The site on this type II toxin-antitoxin system YafQ family toxin, from Actinomycetota, posed a mixed chemical problem. Its strands presented nonpolar alanine, phenylalanine and isoleucine side chains among basic residues and beside an acidic loop, so a partner had to cover a greasy surface while accommodating charges of both signs. An 84-residue minibinder met this site with its second and third helices.

Target sequence: MLRVAYTAKFQRDVKRLKKKHYDLGPLEALIDLVAQNTPEALEELRRRHNMHDLKGEWSGSRECHVANAGDWLVIWRDEDTFVIFQRTGSHDDLFR

Starting binder sequence: SPFAGMTPEEQLEELAKILEKQMREKGLEEKFVKMFQDYMESNREVLLALIAEDLEQGAKLARLFFKEIVEEGRADKAAKAAAQ

This is the structural model for those sequences.
Amino acid sequence: MLRVAYTAKFQRDVKRLKKKHYDLGPLEALIDLVAQNTPEALEELRRRHNMHDLKGEWSGSRECHVANAGDWLVIWRDEDTFVIFQRTGSHDDLFR
Amino acid sequence: SPFAGMTPEEQLEELAKILEKQMREKGLEEKFVKMFQDYMESNREVLLALIAEDLEQGAKLARLFFKEIVEEGRADKAAKAAAQ
Repeated sequence: MLRVAYTAKFQRDVKRLKKKHYDLGPLEALIDLVAQNTPEALEELRRRHNMHDLKGEWSGSRECHVANAGDWLVIWRDEDTFVIFQRTGSHDDLFR
Repeated sequence: SPFAGMTPEEQLEELAKILEKQMREKGLEEKFVKMFQDYMESNREVLLALIAEDLEQGAKLARLFFKEIVEEGRADKAAKAAAQ
């Protein structure tokens, strides 16, 4: 299981979602799934959460959906011994 | 190494001081240095765990925080210049 770190922007994104009364349970479960870093966890992220690699200025980062449907994204970067969560929120929040 | 003989806690403190000094040398306002300190504190346990295994991995994470905050400070400075 990889160690987990959070950027400043990710922490601000989470505070914004809390103010909007989001249920953060699905986000916490997703973070744990990413941190497992097993073939089974990666397959679930691909199949159920639409995980894919980002390009351009986000090269080296991955994105997925928190739930099967909806507009709630998470972006993180994999490093050798840790994962760092970079952003979470809607497409408009992250890519505008 | 300037970190030789230090505990992980001492190494983290020294690393933070070096990066804070570099932020001030880049002309960032103190609010951004405080922001960096807050995010280093929020991630203290993972930073210590990484440093204890391999100082370079802990330093990599700290430099990612540094880069993020410097970018925010530069954007803020550019925004203030454009408003004048």

Each mutant carried one swap in the binder and was compared with the baseline, the best design up to that point. All structures and effects on binding were computed, and none was tested experimentally.

With p.Glu72Lys, the modeled complex seemed more loosely bound. Glu72, in helix 3, had rested against target Lys9 and formed a salt bridge with target Arg12. No reliable bound arrangement emerged for the lysine mutant, plausibly because a positive charge now faced two basic residues. Glutamate was retained.

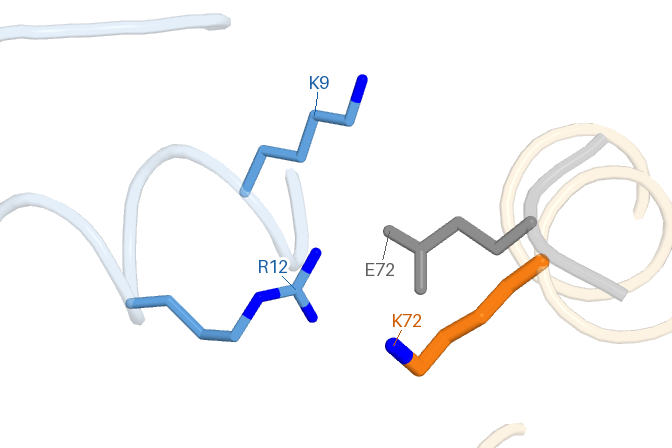
The p.Glu72Lys swap, with the old side chain in gray, the new one in orange, and target Lys9 and Arg12 in blue. Here and below, any dashes link polar atoms that lie close in one sampled model; only those that persist from model to model count as bonds in the text.

The p.Leu64Met mutant showed better predicted binding and became the baseline. Leu64, in helix 3, had lain against target Phe82 and Ile84. Methionine kept both contacts and also reached target Glu79, although binder Lys60 lost its salt bridge to target Asp80. The longer, more flexible side chain may have fitted the nonpolar patch and its rim more closely.

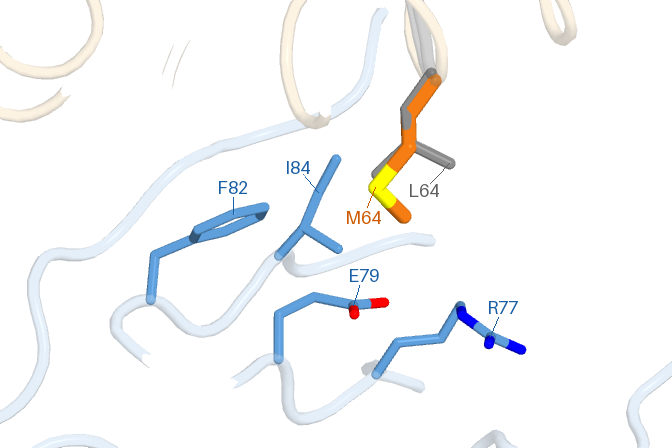
The p.Leu64Met swap beside target Arg77, Glu79, Phe82 and Ile84.

As for p.Phe65Leu, it greatly improved predicted affinity and was carried forward. Phe65, in helix 3, had only grazed target Tyr6 and Ile84, and leucine brushed the same residues plus target Thr7. These marginal contacts did not explain so large a gain, though a smaller side chain might have let the helix settle better.

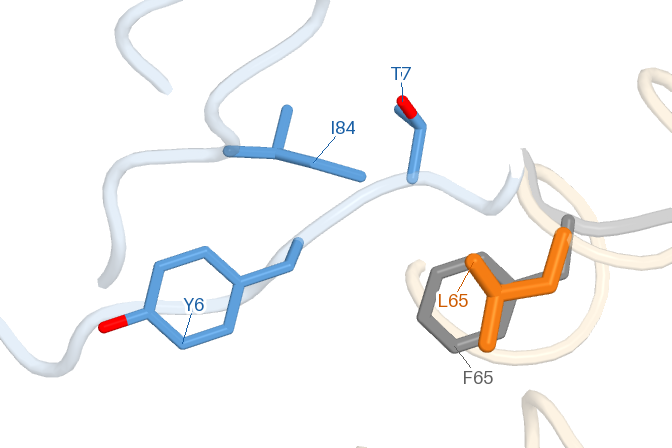
The p.Phe65Leu swap beside target Tyr6, Thr7 and Ile84.

The binder was altered by p.Lys67Asp, and its predicted grip stayed about as it was. Neither residue at this helix 3 position made steady contact with the target, which probably explained why a charge reversal mattered so little. The baseline kept lysine.

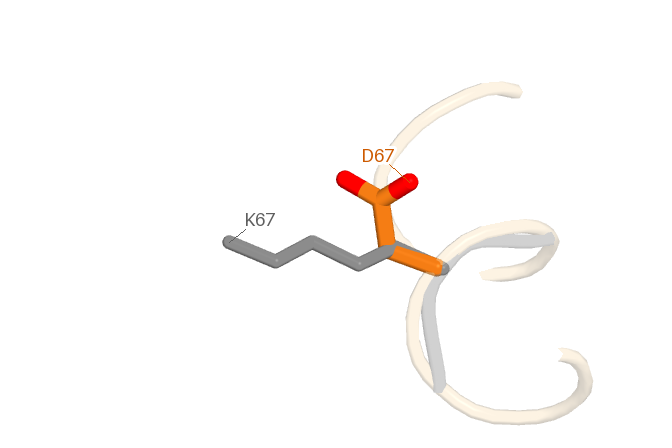
The p.Lys67Asp swap, with no target residue close enough to draw.

The binder carrying p.Pro2Lys roughly matched the baseline in computed binding. This position lay in a loop at the binder's amino terminus, where neither proline nor lysine engaged the target in a lasting way. The swap was not adopted.

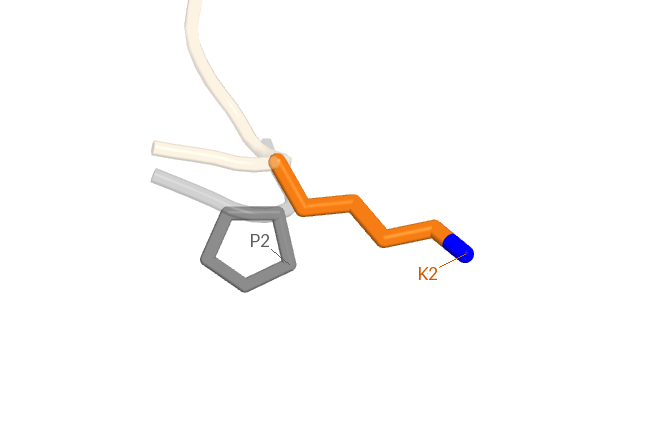
The p.Pro2Lys swap, with no target residue within drawing range.

Given p.Gly58Ala, the model expected essentially unaltered binding, and glycine stayed. Alanine generally suits a helix better, but neither residue held a target contact from this point in helix 3. Binder Gln57 gained packing against target Asp80 and hydrogen bonds to the backbone of target Asp80 and Thr81. Meanwhile, binder Leu50 parted from target Arg3 and binder Met64 from target Glu79, perhaps offsetting those gains.

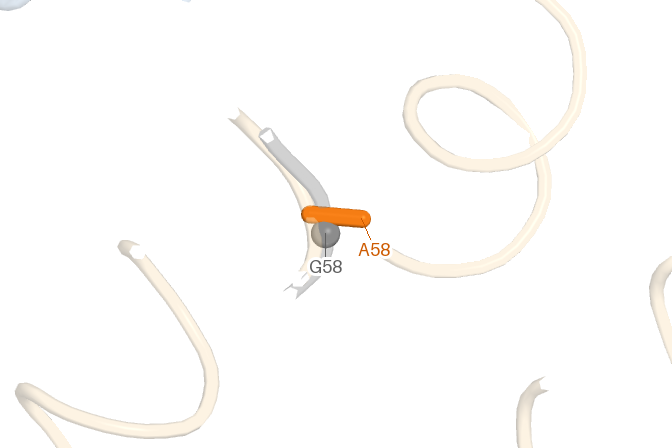
The p.Gly58Ala swap, with no target residue near enough to appear.

With p.Glu68Gln, the modeled complex seemed far more loosely bound, and the swap was discarded. Glu68, in helix 3, had touched target Thr7 and Ala8 and hydrogen-bonded to the backbone of target Ala8 and Lys9. Glutamine kept only the Thr7 contact. A carboxylate is well suited to the exposed amide hydrogens at the start of a helix, and this baseline apparently depended on those bonds.

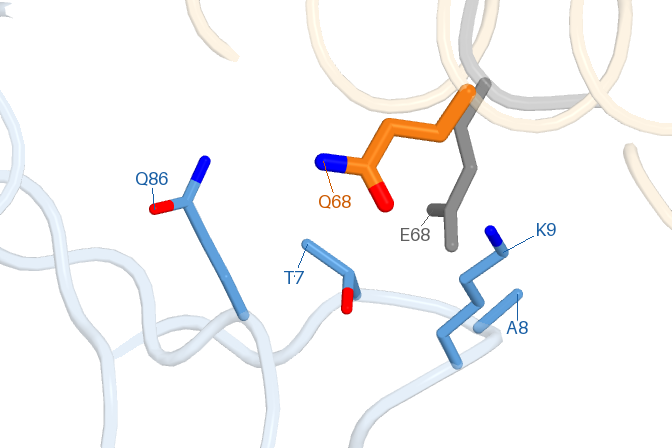
The p.Glu68Gln swap beside target Thr7, Ala8, Lys9 and Gln86.

The p.Glu72Gln mutant showed poorer predicted binding and was set aside. The salt bridge to target Arg12 became a hydrogen bond from a neutral side chain of similar size. Together with the lysine result, this suggested that the negative charge itself was valuable at binder position 72.

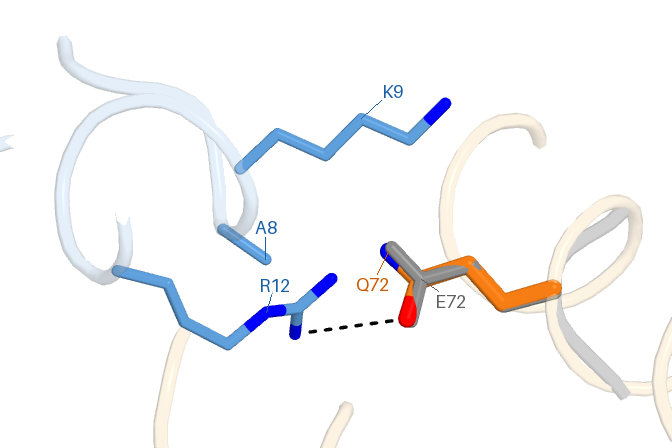
The p.Glu72Gln swap beside target Ala8, Lys9 and Arg12.

As for p.Tyr39Asn, it greatly improved computed affinity and entered the baseline. Tyr39, in helix 2, had leaned on target Ala8 and Gln11. Asparagine hydrogen-bonded to target Gln11 and to the backbone of target Tyr6 and Ala8, while nestling against target Thr7 and Ala8. Binder Met35, Asn43 and Met64 gained contacts with target Ala8, Ala5 and Arg77, respectively, whereas binder Glu68 lost its packing and backbone bond with target Ala8. Removing the bulky ring may have allowed a closer fit across the interface, so the new hydrogen bonds were not necessarily the cause.

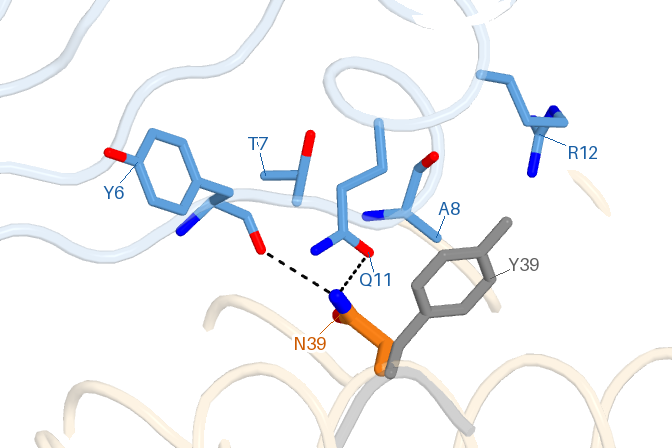
The p.Tyr39Asn swap beside target Tyr6, Thr7, Ala8, Gln11 and Arg12.

The binder was altered by p.Gln57Phe, which left its modeled grip much the same. In helix 3, a hydrogen bond from Gln57 to target Thr81 gave way to ring packing on that residue, which binder Leu50 now also touched. Nonpolar contact seemed an even trade for the polar one, and the baseline stood.

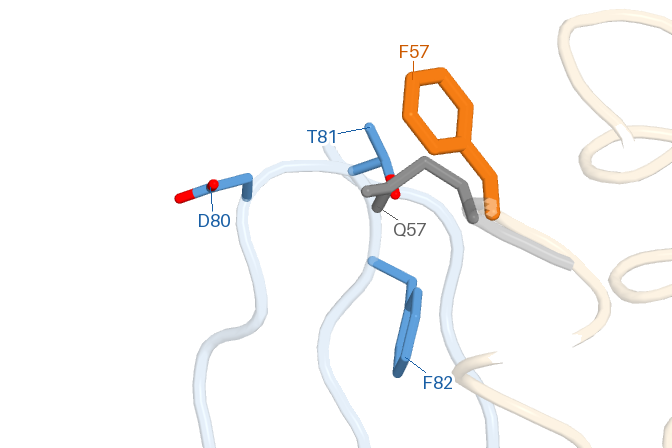
The p.Gln57Phe swap beside target Asp80, Thr81 and Phe82.

Carrying p.Gln57Ser, the binder was about level with the baseline in predicted binding. The short serine lacked the hydrogen bond to target Thr81 and only skimmed that residue and target Phe82. The bond therefore appeared to contribute little, as is common when water can take a partner's place. Glutamine remained.

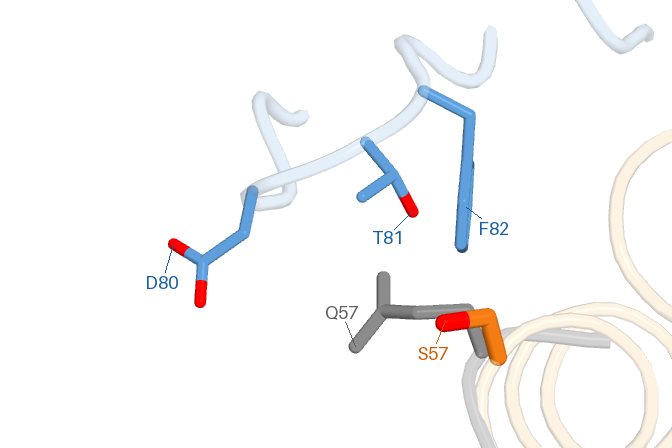
The p.Gln57Ser swap beside target Asp80, Thr81 and Phe82.

Given p.Glu68Phe, binding was expected to be about unaltered, and the swap was not kept. Phenylalanine preserved the contact with target Thr7 and added target Ile84 and Gln86, while binder Gln57 gained packing against target Thr81. Unlike the glutamine swap, this one was made in a baseline whose Glu68 no longer bonded to the target backbone, so there was probably less to lose.

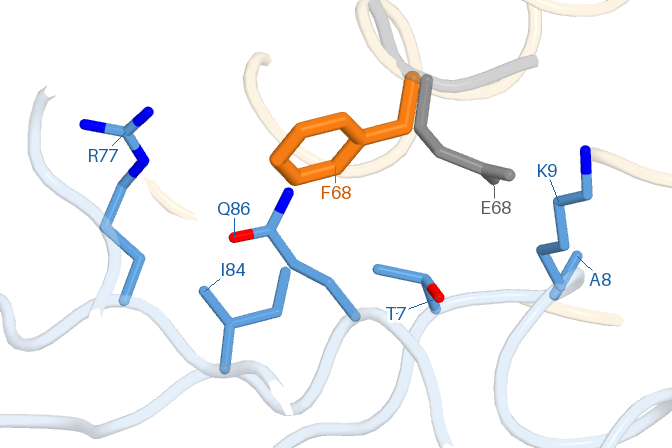
The p.Glu68Phe swap beside target Thr7, Ala8, Lys9, Arg77, Ile84 and Gln86.

With p.Leu61Arg, the predicted complex seemed more loosely bound, so leucine was retained. Leu61, in helix 3, had sat against target Ala5 and Phe82, and arginine kept only Phe82. Binder Met35 lost target Ala8, and binder Asn39 lost its contact with target Thr7 and its bond to the target Tyr6 backbone. New contacts from binder Val46 to target Phe82 and from binder Glu68 to target Ala8 evidently did not compensate. A long, charged side chain likely fitted poorly in this nonpolar space.

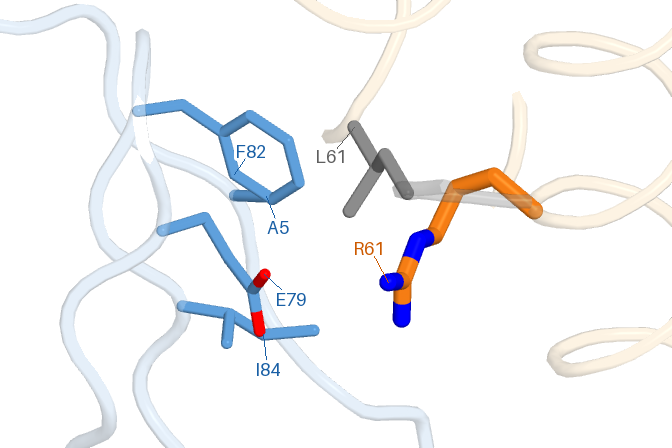
The p.Leu61Arg swap beside target Ala5, Glu79, Phe82 and Ile84.

The p.Asn39Val mutant showed nearly unchanged predicted binding, and asparagine stayed. Valine still lay against target Thr7 and Ala8 but made none of asparagine's hydrogen bonds. Binder Glu68 gained bonds to target Thr7 and the target Ala8 backbone, along with contact to target Lys9. Compact size thus seemed more important than polarity at position 39, although Glu68 may have made up for the missing bonds.

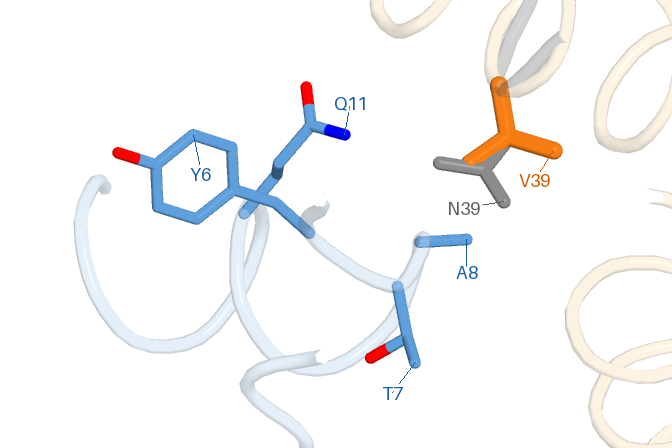
The p.Asn39Val swap beside target Tyr6, Thr7, Ala8 and Gln11.

As for p.Gln57Lys, it left computed affinity about where it was and was not taken up. Lysine rested on target Thr81 instead of hydrogen-bonding to it, and formed no salt bridge with the neighboring target Asp80. Aromatic, small and basic side chains had all been tolerated here.

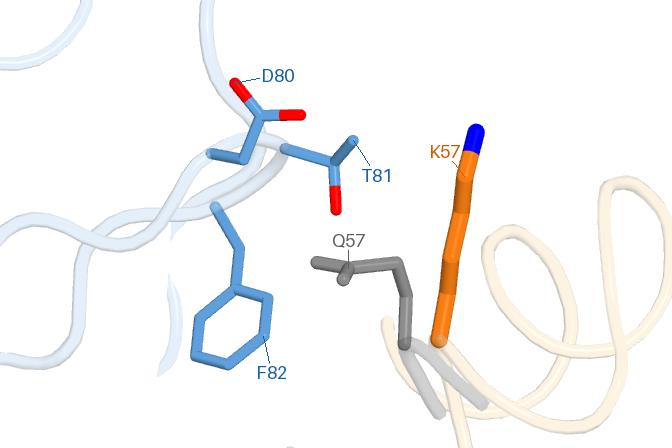
The p.Gln57Lys swap beside target Asp80, Thr81 and Phe82.

The binder was altered by p.Glu53Ala, and its predicted grip was essentially preserved. Glu53, in helix 2, had formed a salt bridge with target Arg3, whereas alanine had no steady partner. That ion pair may barely have repaid the cost of shedding water. The baseline was unchanged.

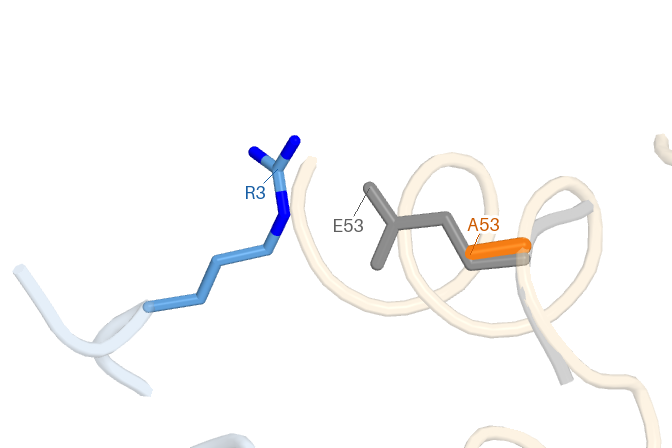
The p.Glu53Ala swap beside target Arg3.

The binder carrying p.Leu61Phe fell far below the baseline in modeled binding and was dropped. The ring kept leucine's contacts with target Ala5 and Phe82 and added target Ile84. However, binder Asn39 lost its contact with target Thr7 and its bond to the target Ala8 backbone, and binder Met64 parted from target Arg77. As with arginine, a larger residue appeared to disturb the fit elsewhere, so hydrophobicity alone seemed insufficient.

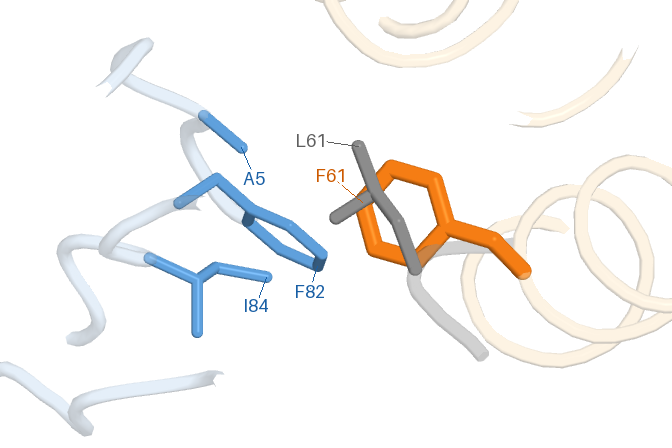
The p.Leu61Phe swap beside target Ala5, Phe82 and Ile84.

Given p.Leu50Glu, the model expected little change in binding, and leucine was kept. From helix 2, glutamate maintained leucine's packing against target Arg3 and Phe82, added a salt bridge to Arg3, and both touched and hydrogen-bonded to target Thr81. Binder Leu65 gained packing against target Ile84, while binder Asn39 lost its bond to the target Ala8 backbone. That loss, or the cost of partly burying a charge, may have canceled the gains.

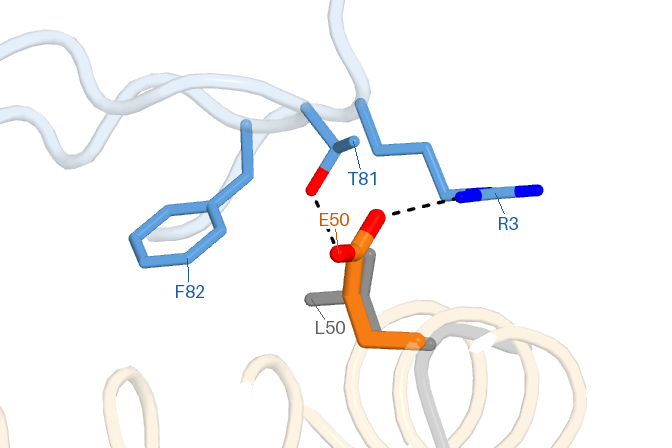
The p.Leu50Glu swap beside target Arg3, Thr81 and Phe82.

The best design overall was p.Tyr39Asn + p.Leu64Met + p.Phe65Leu. It had a confidently modeled interface and was predicted to bind far better than the starting binder.

Final binder sequence: SPFAGMTPEEQLEELAKILEKQMREKGLEEKFVKMFQDNMESNREVLLALIAEDLEQGAKLARMLFKEIVEEGRADKAAKAAAQ

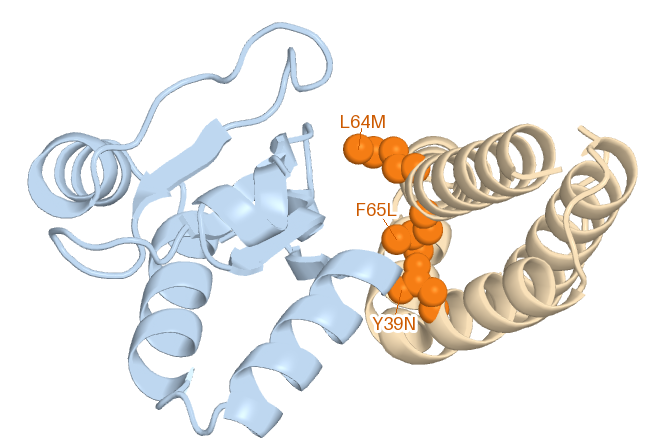
The final complex, with the target in pale blue, the binder in pale orange, and side chains differing from the start as orange spheres.

Taken together, the predictions favored a closely fitted aliphatic surface over target Ala5, Phe82 and Ile84, supplied by binder Leu61 and Met64, with leucine rather than phenylalanine at binder position 65. They also favored a compact residue, asparagine or valine, at binder position 39 against target Thr7 and Ala8, and a negative charge at binder position 72 facing target Arg12. Hydrogen bonding to the target backbone from Tyr6 to Lys9 seemed useful, with binder Asn39 or Glu68 able to supply it. Binder Asn43 also bonded there but was never varied.

Binder positions 50, 53 and 57 tolerated the swaps tried despite touching the target, as did positions 2, 58 and 67, which lacked steady contact. The predictions argued against bulky rings at binder positions 39, 61 and 65, arginine at 61, neutralizing or reversing the charge at 72, and neutralizing Glu68 while it held the target backbone.